Antibody substitutions against a Prevotella nucleotidyltransferase domain-containing protein

The site on this Prevotella nucleotidyltransferase domain-containing protein posed a mixed chemical problem: aromatic and aliphatic side chains lay among acidic residues and exposed strand backbone. An antibody Fv had to cover nonpolar surface without leaving buried polar groups unpaired.

Target sequence: MEARLYGSEARGDARPDSDIDLLILVDQPTVTGKDEDAIFAPLYQLELQSGVIINPLIIPKSQWGANVSPFYINVENEGVVL

Starting Fv: VH: QVQLQESGPGLVKPSETLSLTCTVSGGPISYSFLYWGWIRQPPGKGLEWIGSINHRGSANYNPSLKSRVTISVDTSKNQFSLKMNSMTAADTAVYYCARLYVYKYLGGGLGRFYYFNYWGQGTLVTVSS VL: QSALTQPPSVSGAPGQRVAISCTGSSANIGAGYAVHWYQQLPRTAPKLLIYGGSFRASGVPDRFSGSQSGTSASLVITGLQPEDEADYFCQSVDYSTGARVFGTGTKVTVL

This is the structural model for those sequences.
């Protein structure tokens, strides 16, 4: 499992109360509801503790980059591997 | 695994108010990055989004229906609800509740994902005298 | 006006390739809103098939693929199977209203 930060936090121009845009690449070929729950629960706890909104997007690693889109290009250009 | 189930009356008289409830099980309704939506489908026709709401009560509505629709959430019961006023025969449809995943990447509008990844079974609502 | 346009029907024999177009405008797909696809088997609820233009949902075989470019999107089914006979809907968002907008729907028939 790999996580990447992108958006204003990755660019370094985030305001103090900005959302955190987070891409999560999972090793499974698809994302099940169990996979989502295992990811969502700790992120929700982090939001409660920090007061910062986290916007997760969960994509199977094997599908990432299989089709080159403007979204894929933007994330690859500005994303920061965590 | 998350499951959604619609409940409410299957028959509504013209001019009356439809009231439906969706019960969410297998996961909490309270995640900030999830919305909860209502979609309808007239028999033999396509899908129409009615509206959606998050756990804090922030709702968005289809502009064509907004004047007669209210969506509400009860986090203590893990439920959300639909009220639709002034029902007519044209409102006869299968009504679905669904979980809406909202992802918005603000860097140029290219990664804005608004999709329904879990659906209830649907409930038919007939508007008839 | 802001509905996404799909062909009413497409058909193919088992094993063949079919493609379903989803035509939008600069007010939705062309504004960078991702296209999602749903499969609706007869007398069942819709099920998420493709999200984010090209990512397959859980349980969706890799013979389903999606793409989008400009103001349009496409769903392709290769190796068509009898169980693929269903209605297929694309979906996006209208920039001007924020409304979630579904396509007109396509019936896939397996011959």
């Amino acid at each position: 499992m790999e996580a990447r930060l992108y958006g204003s936090e990755a660019r370094g121009d985030a305001r103090p109360d900005s959302d955190i845009d987070l891409l999560i690449l999972v090793d499974q070929p698809t994302v099940t509801g169990k996979d989502e729950d295992a990811i969502f629960a700790p992120l929700y706890q982090l939001e409660l503790q920090s007061g910062v909104i986290i916007n997760p997007l969960i994509i199977p690693k094997s599908q990432w980059g299989a089709n080159v889109s403007p979204f894929y290009i933007n994330v690859e250009n500005e994303g920061v591997v965590l | 695994q998350v499951q959604l189930q619609e409940s409410g009356p299957g028959l509504v008289k013209p001019s009356e108010t439809l009231s439906l409830t969706c019960t969410v099980s297998g996961g909490p309704i309270s995640y900030s990055f999830l919305y909860w939506g209502w979609i309808r489908q007239p028999p033999g026709k396509g899908l129409e989004w009615i509206g959606s709401i998050n756990h804090r009560g922030s709702a968005n509505y289809n502009p064509s229906l907004k004047s007669r629709v209210t969506i509400s959430v009860d986090t203590s019961k893990n439920q959300f609800s639909l009220k639709m006023n002034s029902m007519t025969a044209a409102d006869t449809a299968v009504y679905y509740c669904a979980r809406l995943y909202v992802y918005k990447y603000l860097g140029g509008g290219l990664g804005r994902f608004y999709y329904f990844n879990y659906w209830g079974q649907g409930t038919l609502v007939t508007v008839s005298s | 006006q802001s509905a996404l346009t799909q062909p009413p029907s497409v058909s193919g024999a088992p094993g063949q390739r079919v493609a379903i177009s989803c035509t939008g405008s600069s007010a939705n797909i062309g504004a960078g809103y991702a296209v999602h696809w749903y499969q609706q088997l007869p007398r069942t609820a819709p099920k998420l098939l493709i999200y984010g233009g090209s990512f397959r949902a859980s349980g969706v075989p890799d013979r389903f693929s999606g793409s989008q470019s400009g103001t349009s999107a496409s769903l392709v089914i290769t190796g068509l199977q009898p169980e693929d006979e269903a209605d297929y809907f694309c979906q996006s968002v209208d920039y001007s209203t924020g409304a979630r907008v579904f396509g007109t729907g396509t019936k896939v028939t397996v011959l």

All structures and binding changes were computed, not measured. Numbering ran sequentially along each chain, with binder residues marked VH or VL. Each candidate was built on and compared with the baseline, the best design so far.

1. Alanine in place of VH Leu34 and leucine in place of VL Phe55: predicted binding deteriorated sharply. VL Phe55 had rested against target Ile59, Gln63 and Trp64, while VH Leu34 only grazed target Phe40. No reliable complex emerged, so lost aromatic packing was only a plausible cause.

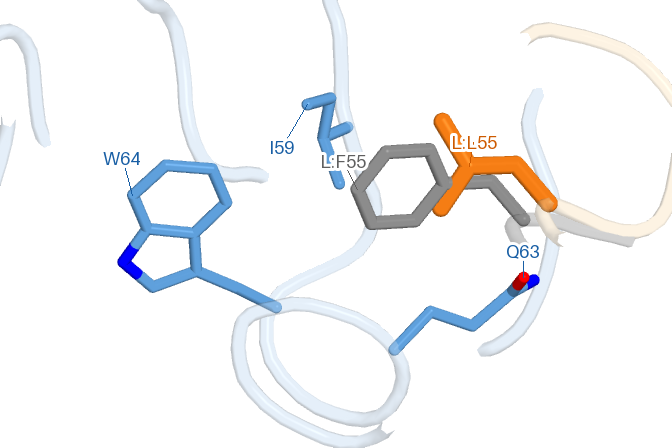
Leucine (orange) in place of VL Phe55 (gray), with target Ile59, Gln63 and Trp64 (blue). These views use one predicted model apiece and draw its polar contacts as dashes; the text follows the consensus of the predictions, so the two can differ.

2. With methionine in place of VH Leu34 and lysine in place of VH Tyr101, modelled affinity held steady. Lysine kept tyrosine's hydrogen bond to the target Pro56 backbone but lost its packing on target Phe40. Methionine now packed there, perhaps compensating. The baseline stayed.

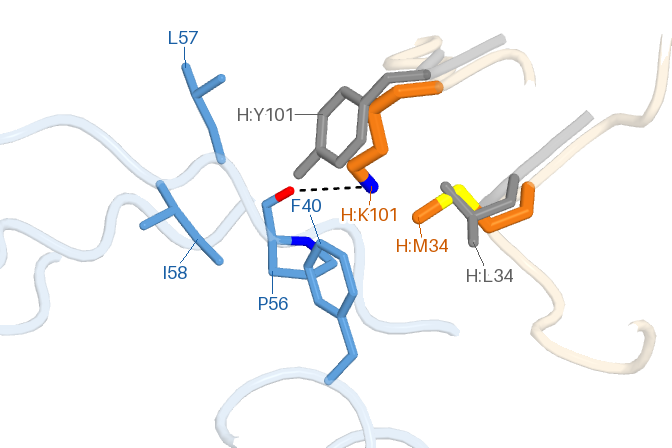
VH Lys101 and Met34 substitutions, with target Phe40 and Pro56.

3. Serine in place of VH Pro28 and phenylalanine in place of VL Gly53 were together predicted to enhance affinity. The new ring reached target Ser69 and Phe71, where glycine had made no lasting contact. Neither residue at VH 28 engaged the target, making the ring the likelier contributor. Both substitutions were kept.

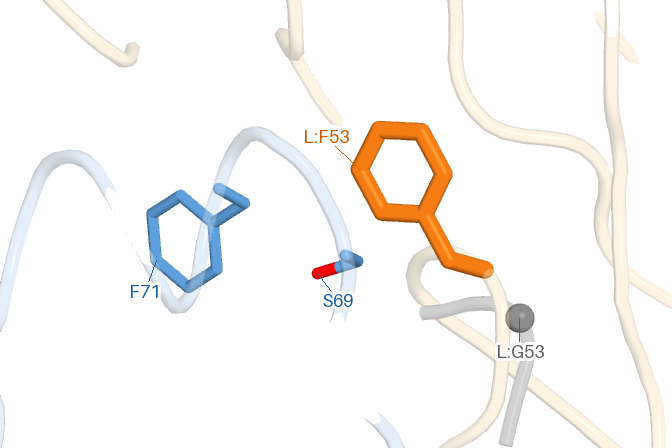
Phenylalanine in place of VL Gly53, with target Ser69 and Phe71.

4. By the model's reckoning, serine in place of VH Arg99 and tyrosine in place of VH Phe113 made a far weaker binder. Arginine had formed a salt bridge with target Glu36, and phenylalanine had contacted target Leu57 and Phe71. Losing the charge or burying a hydroxyl could have hurt, but no dependable structure showed which.

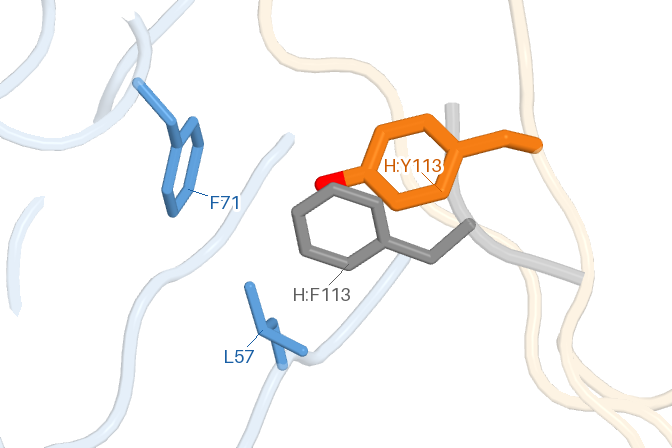
Tyrosine in place of VH Phe113, with target Leu57 and Phe71.

5. Given tryptophan in place of VH Gly27 and tyrosine in place of VH His55, the Fv was expected to bind about as before. Despite its bulk, tryptophan only brushed target Gly33 and Asp37, while tyrosine reproduced histidine's hydrogen bond to target Tyr44. Neither was kept.

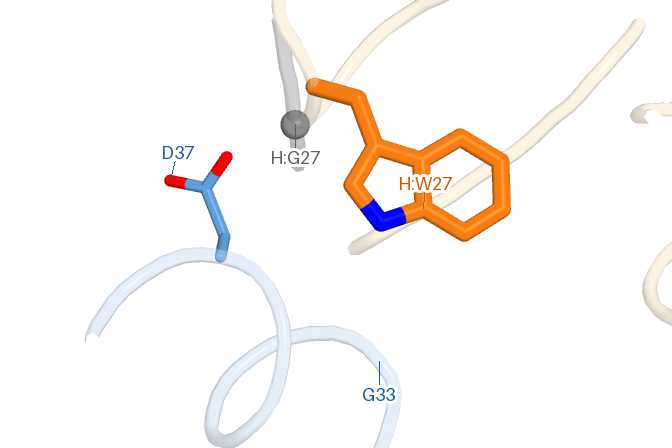
Tryptophan in place of VH Gly27, with target Gly33 and Asp37.

6. Glycine in place of VH Tyr31 and leucine in place of VL Phe55: predicted binding deteriorated. Tyrosine had covered target Phe40, Ala41 and Tyr44, and phenylalanine target Ile59 and Trp64. Removing both rings probably cost packing, though the new arrangement was uncertain.

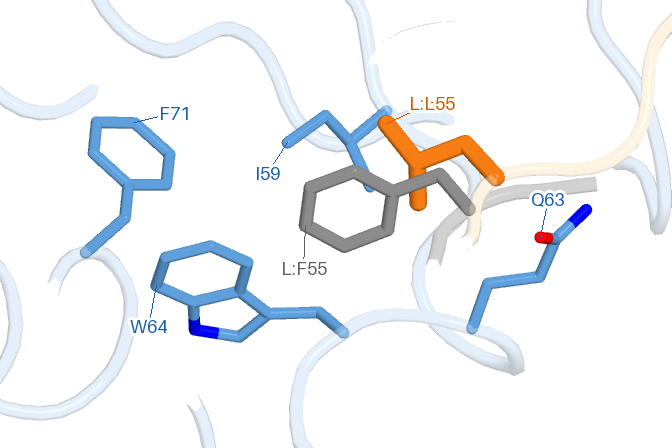
Leucine in place of VL Phe55, with target Ile59, Trp64 and Phe71.

7. With tyrosine in place of VH Phe33 and leucine in place of VH Tyr105, computed affinity fell. VH Phe33 had lain against target Phe40 and Pro56. VH Tyr105 had packed against target Tyr6 and Phe71 and hydrogen-bonded to target Asn74. The candidate could not be placed reliably, leaving the cause unresolved.

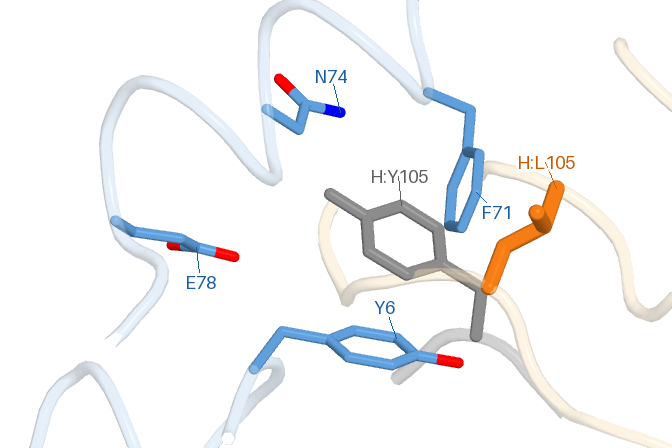
Leucine in place of VH Tyr105, with target Tyr6, Phe71 and Asn74.

8. Phenylalanine in place of VH Tyr31 and arginine in place of VH Tyr101 were predicted to be affinity-enhancing. Phenylalanine preserved the packing on target Phe40, Ala41 and Tyr44, suggesting the hydroxyl was dispensable. Arginine gave up target Phe40 but kept the hydrogen bond to the target Pro56 backbone and added one to target Asn55, plausibly through its multiple donors. Both joined the baseline.

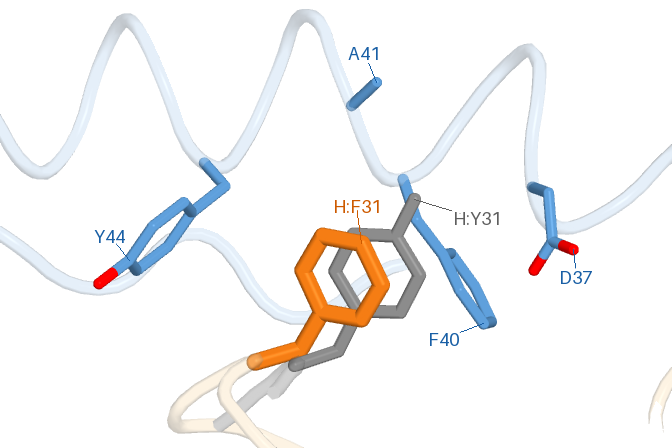
Phenylalanine in place of VH Tyr31, with target Phe40, Ala41 and Tyr44.

9. The model rated the candidate with phenylalanine in place of VH Ser32 and glycine in place of VL Ser58 a weaker binder. The ring packed against target Tyr44, Glu47 and Ile53 but sacrificed serine's hydrogen bond to that glutamate, probably a poor trade beside a carboxylate. VL 58 remained marginal to the interface.

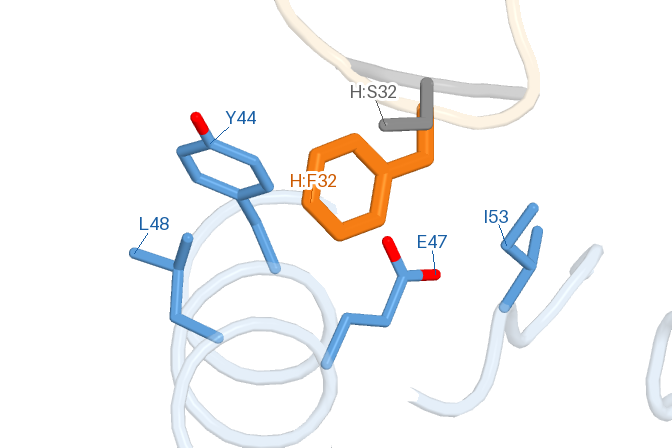
Phenylalanine in place of VH Ser32, with target Tyr44, Glu47 and Ile53.

10. Given histidine in place of VH Arg99 and aspartate in place of VH Tyr105, the Fv was expected to bind far worse. The salt bridge to target Glu36 vanished, as did tyrosine's packing on target Tyr6, Pro70, Phe71 and Asn74. Aspartate paired with target Arg11 but also approached target Asp21, where repulsion may have added to the losses.

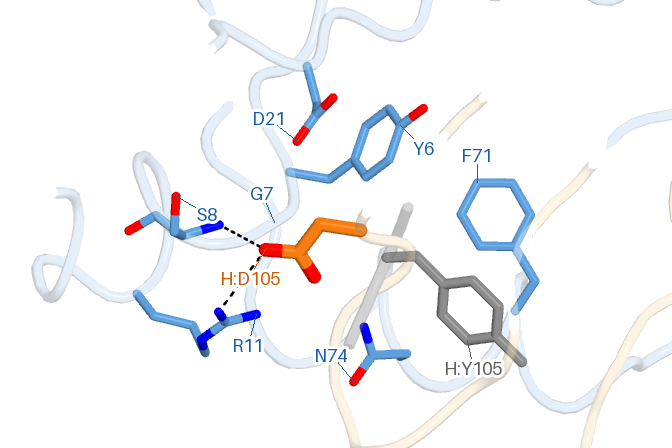
Aspartate in place of VH Tyr105, with target Tyr6, Arg11, Asp21 and Phe71.

11. Glycine in place of VH Ser30 and threonine in place of VH Tyr103: modelled binding declined. Tyrosine had spanned target Asn55, Pro56 and Leu57 and hydrogen-bonded to the proline's backbone. Threonine, perhaps too small and polar, reached only the leucine. VH 30 skimmed target Tyr44 before and after.

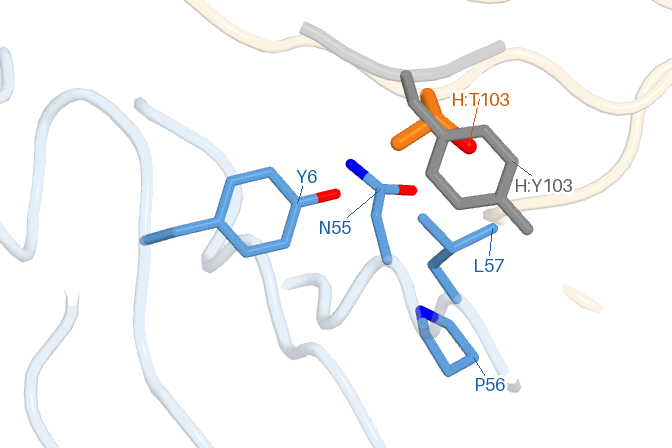
Threonine in place of VH Tyr103, with target Asn55, Pro56 and Leu57.

12. With isoleucine in place of VH Leu106 and lysine in place of VL Phe53, predicted affinity fell steeply. Leucine had contacted target Asn74, and phenylalanine target Ser69, Pro70 and Phe71. A charge probably suited that largely nonpolar patch poorly, although no trustworthy structure resulted and isoleucine may have contributed.

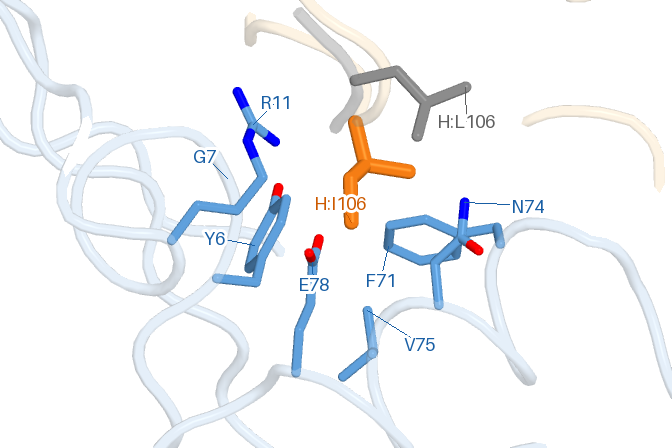
Isoleucine in place of VH Leu106, with target Phe71 and Asn74.

13. Isoleucine in place of VH Tyr103 and glutamate in place of VH Arg112 were computed to enhance affinity. Isoleucine lost the hydrogen bond to the target Pro56 backbone but settled against target Tyr6 and Leu57, suggesting that nonpolar bulk sufficed. VH 112 made no lasting target contact either way, so contacts could not explain any part it played. Both were carried forward.

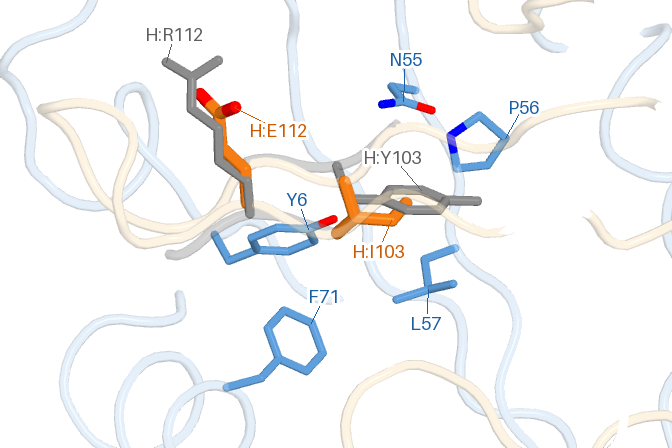
VH Ile103 and Glu112 substitutions, with target Tyr6, Pro56 and Leu57.

14. By the model's estimate, glutamine in place of VH Gly26 and proline in place of VL Arg56 gave about as good a binder as the baseline. Proline, lacking an amide hydrogen, lost the backbone hydrogen bond to target Gln63 but still packed there. Glutamine, like glycine, only grazed target Asp37. Neither was retained.

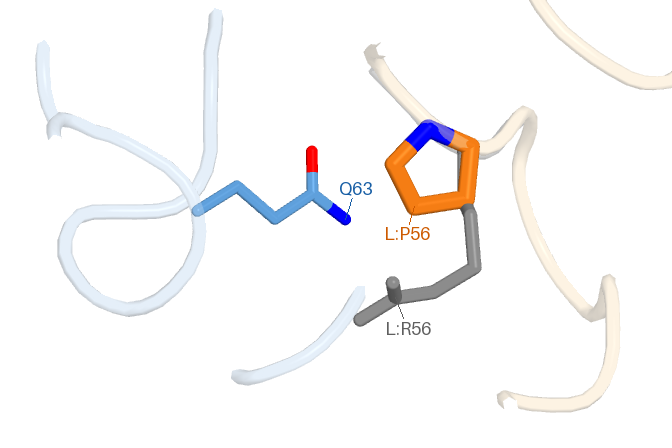
Proline in place of VL Arg56, with target Gln63.

15. Given methionine in place of VH Leu34 and aspartate in place of VL Phe55, the Fv was expected to bind much worse. Leucine had contacted target Phe40, and phenylalanine target Ile59, Trp64 and Phe71. No convincing complex emerged, but methionine had been tolerated in candidate 2, so suspicion fell on placing a charge against this hydrophobic cluster.

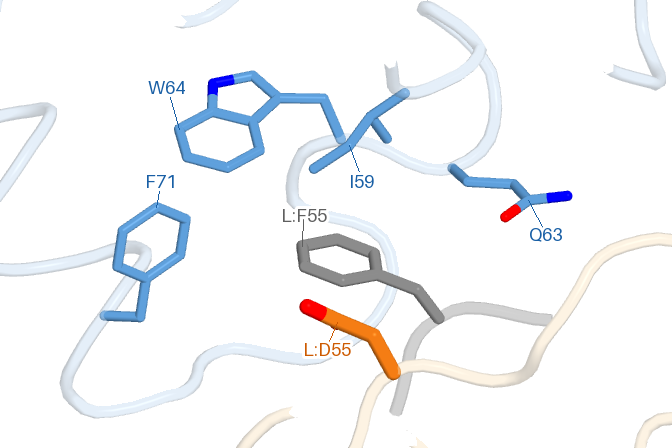
Aspartate in place of VL Phe55, with target Ile59, Trp64 and Phe71.

Candidate 13 was the best overall, with a confidently modelled interface and far better predicted binding than the start. It carried VH Ser28, Phe31, Arg101, Ile103 and Glu112, plus VL Phe53.

Final Fv: VH: QVQLQESGPGLVKPSETLSLTCTVSGGSISFSFLYWGWIRQPPGKGLEWIGSINHRGSANYNPSLKSRVTISVDTSKNQFSLKMNSMTAADTAVYYCARLRVIKYLGGGLGEFYYFNYWGQGTLVTVSS VL: QSALTQPPSVSGAPGQRVAISCTGSSANIGAGYAVHWYQQLPRTAPKLLIYGFSFRASGVPDRFSGSQSGTSASLVITGLQPEDEADYFCQSVDYSTGARVFGTGTKVTVL

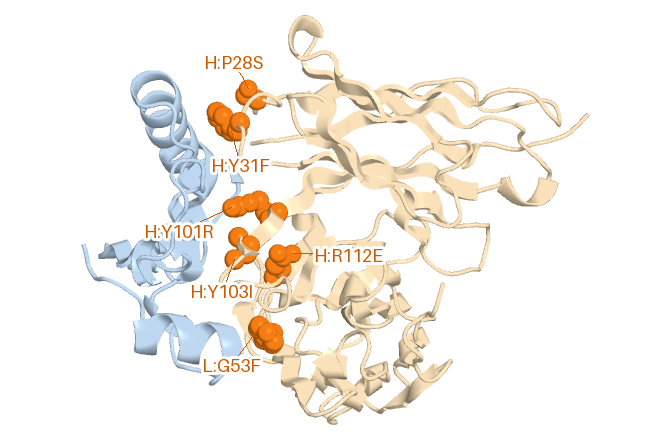
The final complex, with the target pale blue, the binder pale orange and substituted side chains as orange spheres.

Because substitutions came in pairs, individual preferences remained inferences. The predictions favored aromatic rings at VH 31 and 33 around target Phe40, and at VH 105, VH 113, VL 53 and VL 55 around target Phe71, with isoleucine at VH 103 against target Tyr6 and Leu57. The favored polar partners were VH Arg99 for target Glu36, VH Ser32 for target Glu47, and VH Arg101 for target Asn55 and the adjacent backbone. The predictions argued against shrinking those rings, replacing them with charges, or giving up the partners of the two glutamates.